Mutating a nanobody against a DUF5615 domain-containing protein

The target is a DUF5615 domain-containing protein from Gemmatimonadales: MRLLADENIPLATVRALRSAGHDVYSAAEANPGAADAVHIERAIREDRLLITFDRDFGELAVRGKERPEAGVLLLRFIPKAAAEVTDLLLALLARSDVKWQGHISIIDGVHVRQRPI

The starting nanobody, numbered sequentially like the target, is: QVQLVESGGGSVQAGGSLRLSCVASGDISSISIFGWFRQAPGKEREGVAALNTRFSSTYYADSVKGRFTVSLDNAKNTVYLQMNSLKPEDTALYYCAATDELVVFLGSDNGFDYWGQGTQVTVSA

This is the structural model for those sequences.
Amino acid sequence: MRLLADENIPLATVRALRSAGHDVYSAAEANPGAADAVHIERAIREDRLLITFDRDFGELAVRGKERPEAGVLLLRFIPKAAAEVTDLLLALLARSDVKWQGHISIIDGVHVRQRPI
Amino acid sequence: QVQLVESGGGSVQAGGSLRLSCVASGDISSISIFGWFRQAPGKEREGVAALNTRFSSTYYADSVKGRFTVSLDNAKNTVYLQMNSLKPEDTALYYCAATDELVVFLGSDNGFDYWGQGTQVTVSA
């Protein structure tokens, strides 16, 4: 999948996603310190699923005139290690029965909840 | 295969407490999530609480938040549901469930593969 990982997604996770065949833009590698709006604009322009830990970012992403149609994946749990983020994302993105496009998907460490953007 | 056996149900007056137990056996090393569900007569089964053993995360339905606590005793392979401040509305058949999925989706499919037989909880006014 085409993904945009925000600055808080571990680089080890980014590398693992790329090894699994995903096209990942990492804000931590390419544009550290950029405002949330810059990441949202890039996700829209490049048609990338936006992955973030920041709940305010998820709300900002759905508020504007243009929205990331590839979707938003909001992680709302506190990982103990990079491996936990890696294992979760690999398992979620391998699901062929899940539609990320056009949805904000919220993961609380137990559930995935989806609503339309 | 995984087998789940619930116990600890019974009758209690409103305001009382009960502790449910779910003993897991079989091929349990792959299990990531244990959940507690309940079904009142004439109602759909609903998720009450869950514990993700991989992320050490818990979930509680709004109706039980602050009153119920889910926990795991790894040494006994036993999941507990501590139910405090019980209300007549908590009367239901309570089920333990488990899955090897790392997370579950809310909606028509809860994603749980293994289920216990259930234990009855009755809360009288």

All structures and outcomes here come from computational prediction and scoring of the interface, not from measurement.

The first mutant carries p.Tyr59Glu in the nanobody's CDR2, where tyrosine lies against target Val110 and His111. Predicted affinity is essentially unchanged, so the starting design remains the template. Glutamate keeps both contacts and reaches target Asp108, whose like charge may cancel any benefit.

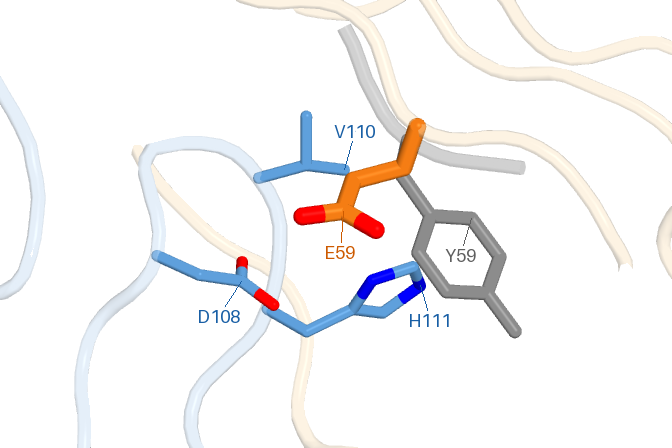
The p.Tyr59Glu site, with the old side chain gray, the new one orange, and target Asp108, Val110 and His111 blue. These views use one predicted model apiece and draw its polar contacts as dashes; the text follows the consensus of the predictions, so the two can differ.

In CDR3, p.Phe105Ile replaces a ring resting on target Val98 and Val112. This mutant is superior by the score and becomes the template. Isoleucine only grazes the target, and binder Val104 stops packing against target Val110, but binder Val103 gains a backbone hydrogen bond to target Arg95. The smaller side chain may let the loop settle differently.

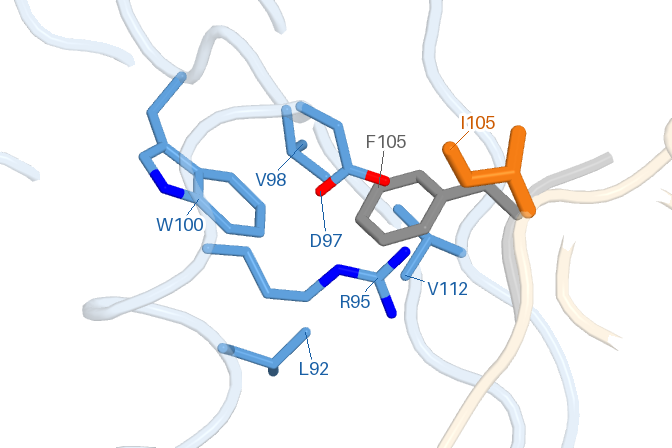
Mutation p.Phe105Ile near target Arg95, Asp97, Val98 and Val112.

Next, p.Ser56Gly/p.Glu101Leu/p.Ile105Phe removes a hydroxyl bonded to target Lys80 and a salt bridge to target Arg95, while restoring the ring at lightly engaged position 105. The predicted loss is large. No reliable binding mode emerges, so contacts cannot assign the blame.

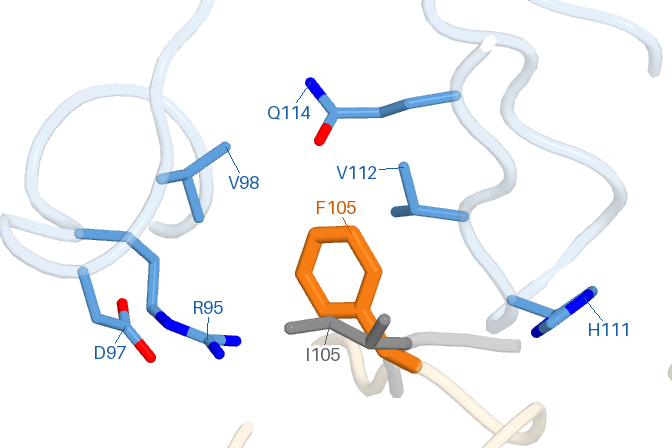
Mutation p.Ile105Phe among target Arg95, Val98 and Val112.

With p.Arg54Gly/p.Leu106Ile, the binder changes an arginine that brushes target Glu84 and Asp87, and a leucine packed against target His111 and Arg113. Predicted affinity decreases. Isoleucine retains that packing and the backbone hydrogen bond to target Val112, and glycine makes only marginal contact. Lost charge attraction or a looser CDR2 could be responsible, but neither mutation is isolated.

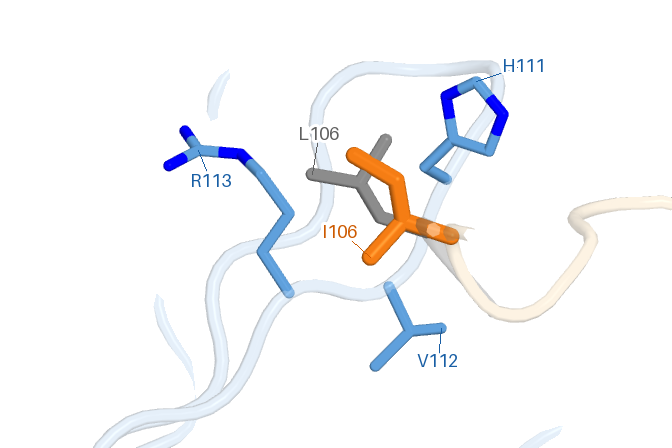
Mutation p.Leu106Ile beside target His111, Val112 and Arg113.

Mutation p.Val103Ile enlarges a CDR3 side chain seated among target Leu88, Leu92, Val110 and Val112. It is predicted to impair binding severely, and the complex cannot be modelled with confidence. This hydrophobic site between helix and strand may have little spare room.

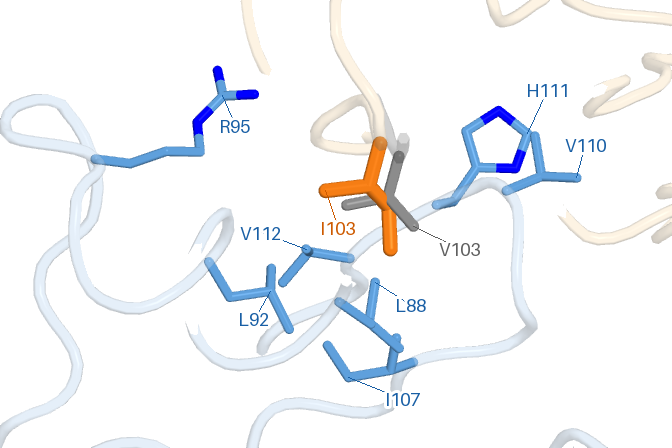
Mutation p.Val103Ile amid target Leu88, Leu92, Val110 and Val112.

In p.Asn52Leu/p.Thr58Leu/p.Tyr59Gly, the original asparagine hydrogen-bonds to the target's Gly109 backbone, the threonine skims its Val110, and the tyrosine covers its Val110 and His111. The mutant is far inferior by the score and has no dependable placement. Removing both a polar anchor and aromatic packing plausibly undermines CDR2.

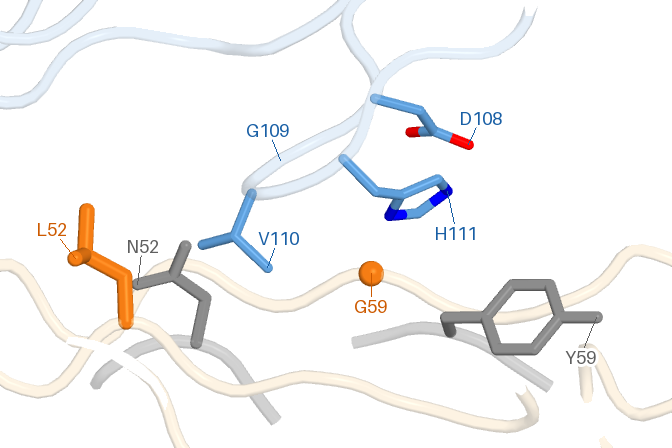
Mutations p.Asn52Leu/p.Tyr59Gly along target Gly109, Val110 and His111.

The mutant p.Ile33Thr/p.Phe55Tyr/p.Ser57Ala alters a CDR1 contact with target Val110, a ring against target Glu84, Leu88 and Gly109, and a serine against that same glycine. Predicted affinity decreases sharply. The bound geometry is too uncertain to show which change matters.

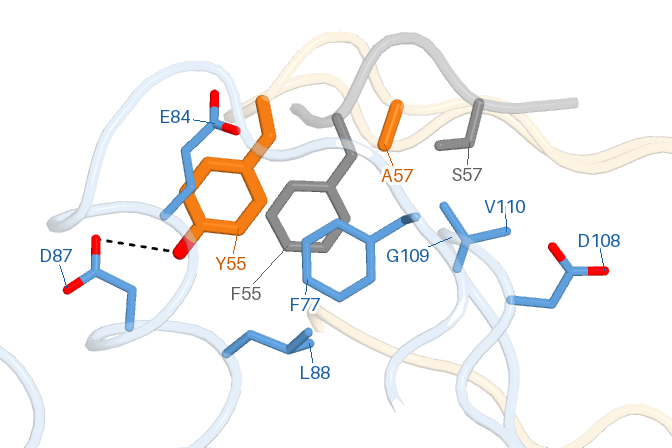
Mutations p.Phe55Tyr/p.Ser57Ala near target Phe77, Glu84, Leu88 and Gly109.

Back in CDR3, p.Glu101Leu/p.Leu106Glu replaces the glutamate paired with target Arg95 and the leucine on target His111 and Arg113. The pair is predicted to boost binding and joins Ile105 in the template. Binder Leu101 now leans on Arg95, while Glu106 preserves the old packing and backbone bond and adds a salt bridge to Arg113. Binder Val104 loses its packing with His111. The acid may be better placed beside the target strand, though the gain belongs to both mutations together.

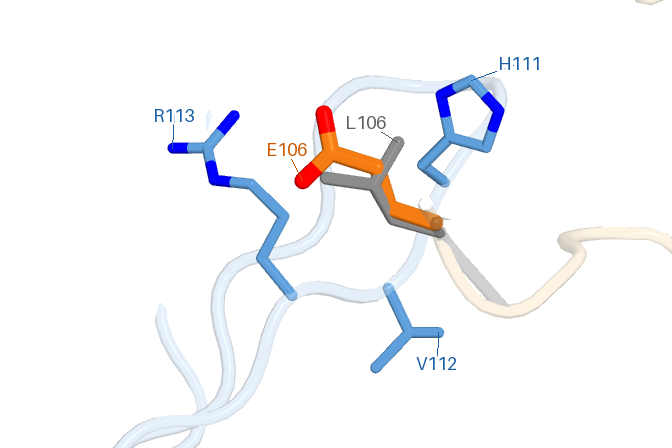
Mutation p.Leu106Glu alongside target His111, Val112 and Arg113.

The mutant p.Leu102Val/p.Val103Ser/p.Ile105Val shrinks the leucine on target Asp87, Leu88 and Ala91, the valine in the hydrophobic site, and the loosely touching isoleucine. A large predicted loss follows, with no convincing pose. Stripping nonpolar surface and bringing a hydroxyl among leucines and valines is a likely cause.

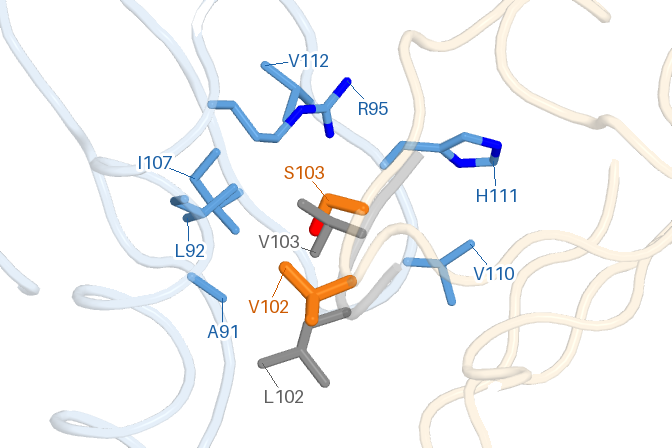
Mutations p.Leu102Val/p.Val103Ser near target Ala91, Leu92, Val110 and Val112.

Mutation p.Phe55Trp expands the CDR2 ring, which in this template meets target Phe77, Glu84, Leu88 and Gly109. The mutant is comparable by the score and is not kept. Tryptophan hydrogen-bonds to the Gly109 backbone, perhaps offsetting the loss of Glu84 packing and of binder Ser56's bond to target Lys80.

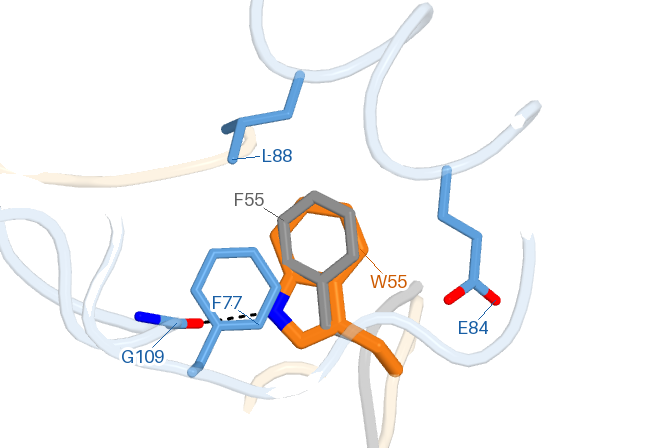
Mutation p.Phe55Trp beside target Phe77, Glu84, Leu88 and Gly109.

On the current template, p.Val103Ile again replaces the valine among target Leu88, Leu92, Val110 and Val112. It is predicted to diminish binding. This time a pose is obtained: isoleucine also reaches target Ile107, Gly109 and His111, and its CDR3 neighbours gain packing. These extra contacts do not explain the loss, unless they reflect crowding.

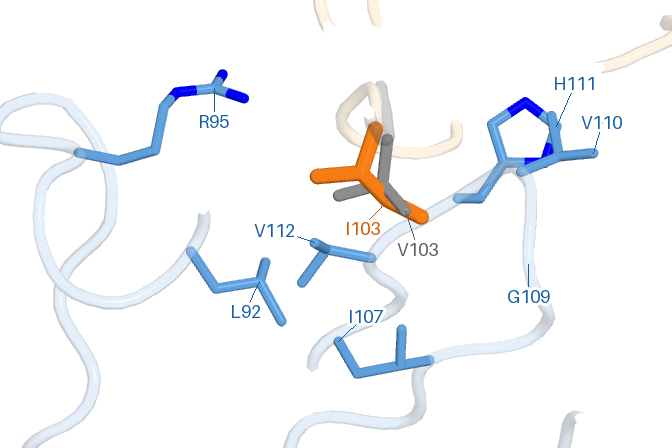
Mutation p.Val103Ile among target Leu92, Ile107, Val110 and Val112.

Mutation p.Asp100Arg reverses the charge of a CDR3 residue with no persistent target contact. Predicted affinity holds about level, and the template stands. Arginine finds no lasting partner either, which probably explains the indifference.

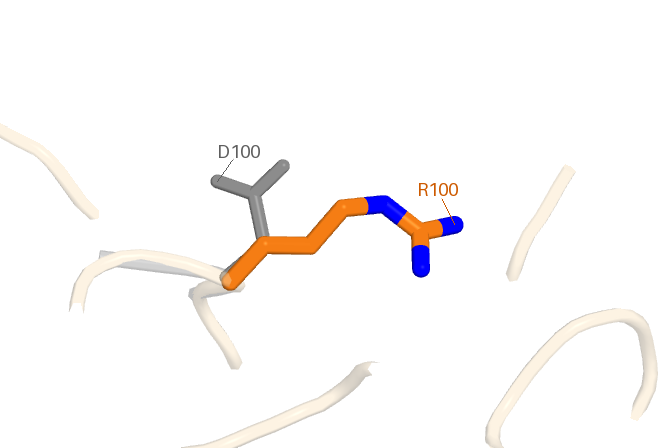
Mutation p.Asp100Arg, with no target residue near enough to draw.

With p.Leu102Glu, an acid replaces the leucine lying on the target helix at Asp87, Leu88 and Ala91. The mutant is much inferior by the score. Glutamate makes only glancing contacts, although binder Val103 and Val104 pick up target His111. A carboxylate presumably suits this largely nonpolar patch poorly, especially near Asp87.

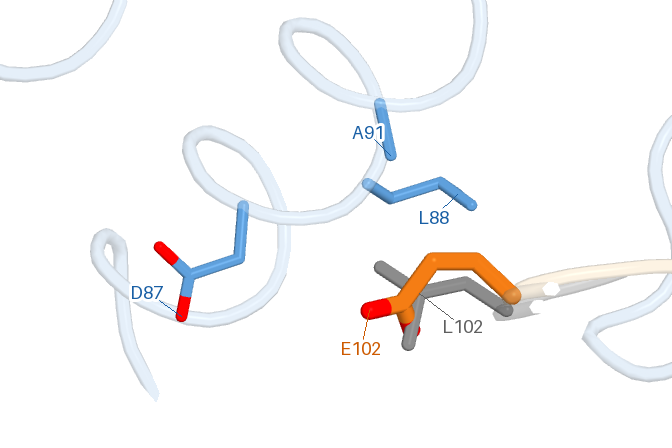
Mutation p.Leu102Glu facing target Asp87, Leu88 and Ala91.

Mutation p.Glu106Val changes the residue that salt-bridges to target Arg113, rests on His111 and bonds to the Val112 backbone. It is predicted to diminish binding greatly, leaving no trustworthy pose. Lost charge pairing may contribute, but leucine worked here without it, so valine's short, beta-branched shape may also matter.

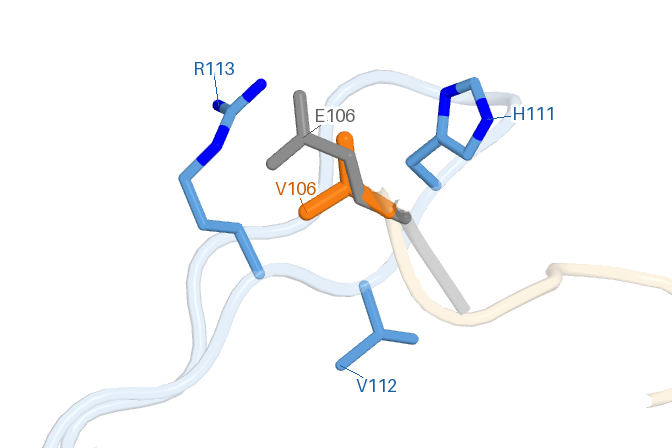
Mutation p.Glu106Val next to target His111, Val112 and Arg113.

In p.Tyr59Gln/p.Ile105Tyr, the binder exchanges the tyrosine on target Val110 and His111 and the isoleucine that skirts the target loop around Asp97. Predicted affinity decreases steeply. Yet glutamine keeps the packing and hydrogen-bonds to target Asp108, while the new tyrosine bonds to the Asp97 backbone and contacts target Val98 and Val112. Binder Val103 loses its packing with Val112, suggesting that bulk at 105 unseats CDR3.

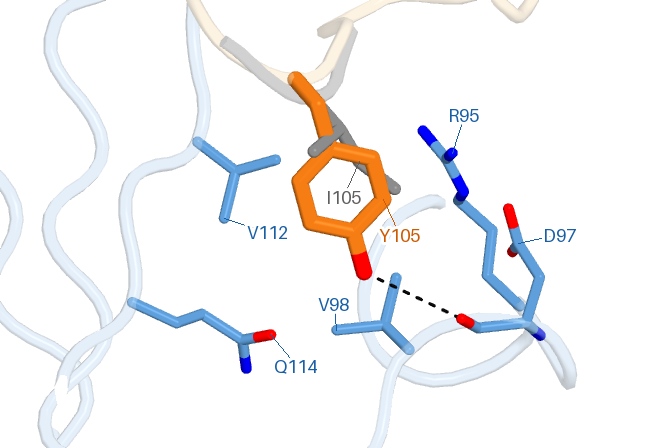
Mutation p.Ile105Tyr near target Asp97, Val98 and Val112.

Mutation p.Phe55Thr puts a small polar residue in place of the ring against target Phe77, Glu84, Leu88 and Gly109. The result is a heavy predicted loss, without a credible bound arrangement. Threonine is probably too short to cover this surface.

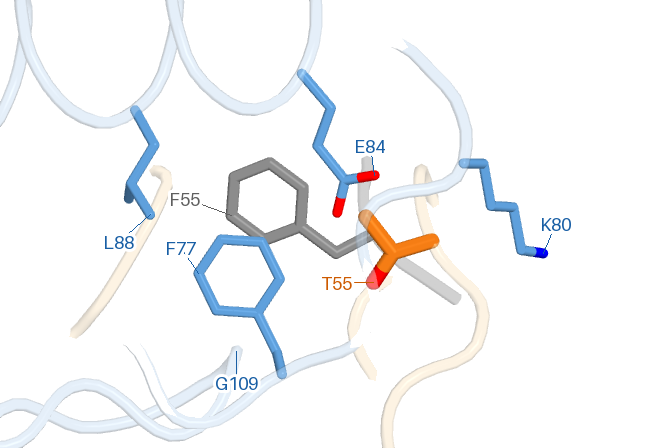
Mutation p.Phe55Thr facing target Phe77, Glu84, Leu88 and Gly109.

The mutant p.Ser32Asn/p.Phe55Tyr/p.Asp109Glu adds a hydroxyl to that same ring and changes binder residues in CDR1 and CDR3 that lack stable target contacts. Predicted affinity increases, and all three mutations enter the template. Binder Asn32 and Glu109 stay unengaged, Tyr55 confines its packing to target Phe77, and binder Arg54 gains a salt bridge to target Glu84. That bridge may outweigh the contacts lost from binder Ser56 to target Lys80 and binder Leu102 to target Ala91. Tyr55 also appeared in a losing combination, so it cannot be credited alone.

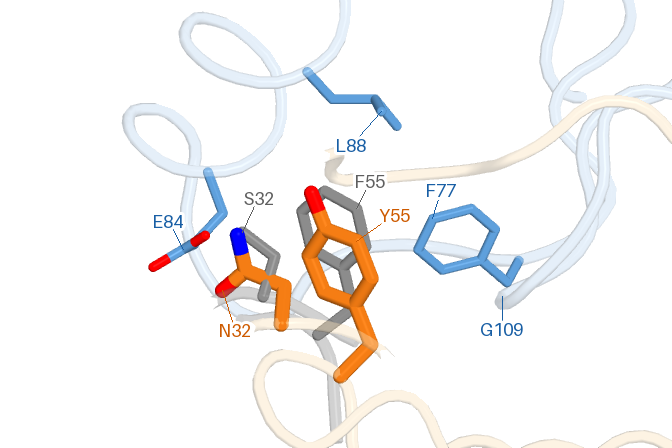
Mutations p.Ser32Asn/p.Phe55Tyr, with target Phe77, Glu84, Leu88 and Gly109.

In p.Asn52Asp/p.Arg54Ala/p.Ile105Val, the outgoing residues respectively bond to the target's Gly109 backbone, form salt bridges with its Glu84 and Asp87, and touch its Val98. The combination is predicted to impair binding strongly, and the pose becomes uncertain. Adding an acid while removing arginine plausibly makes CDR2 a poor match for this acidic surface.

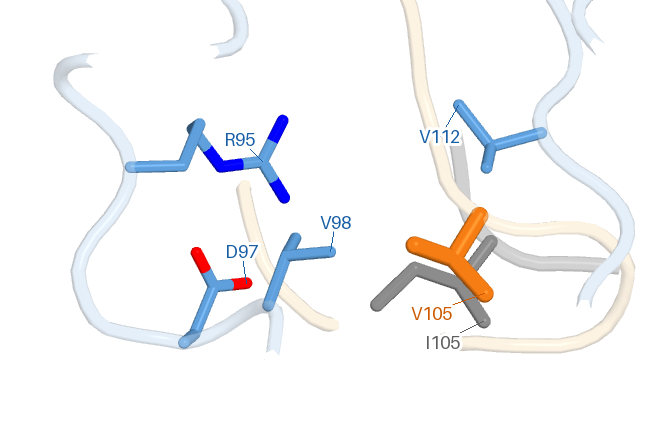
Mutation p.Ile105Val beside target Arg95, Asp97, Val98 and Val112.

The best design overall, far superior to the start by the score and with a confidently predicted interface, carries p.Ser32Asn/p.Phe55Tyr/p.Glu101Leu/p.Phe105Ile/p.Leu106Glu/p.Asp109Glu: QVQLVESGGGSVQAGGSLRLSCVASGDISSINIFGWFRQAPGKEREGVAALNTRYSSTYYADSVKGRFTVSLDNAKNTVYLQMNSLKPEDTALYYCAATDLLVVIEGSENGFDYWGQGTQVTVSA

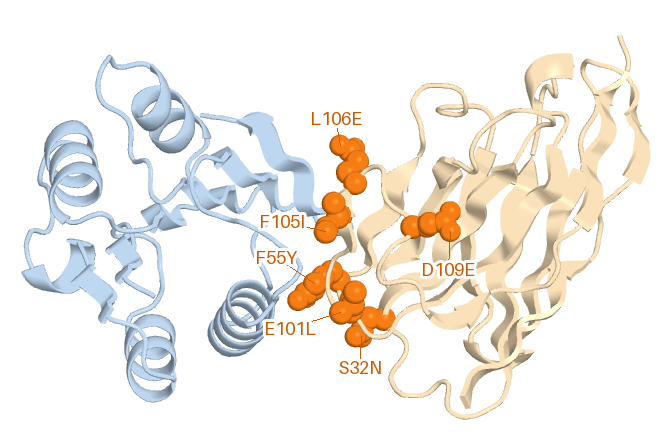
The final complex, with the target pale blue, the binder pale orange and the mutated side chains as orange spheres.

Against this target, the predictions favor a CDR3 that pairs backbone to backbone with target Val110 and Val112 through binder positions 104 and 106. Around that pairing they favor nonpolar side chains of closely matched size: binder Leu102 on target Leu88, Val103 in the hydrophobic site, and Ile105 by target Val98. Binder Leu101 and Glu106 are favored as a pair, against target Arg95 and Arg113, although the final model shows Glu106 packing without its salt bridge.

In CDR2, the favored arrangement has Asn52 bonded to the target's Gly109 backbone, Arg54 paired with its Glu84 and Asp87, and an aromatic residue at 55 against its Phe77. Binder position 59 accepts tyrosine or glutamate, and position 100 tolerates either charge. The predictions argue against an acid at binder position 102, extra bulk at 103, a ring at 105, valine at 106 and a small polar residue at 55, and they do not reliably reward a side chain simply for making more contacts.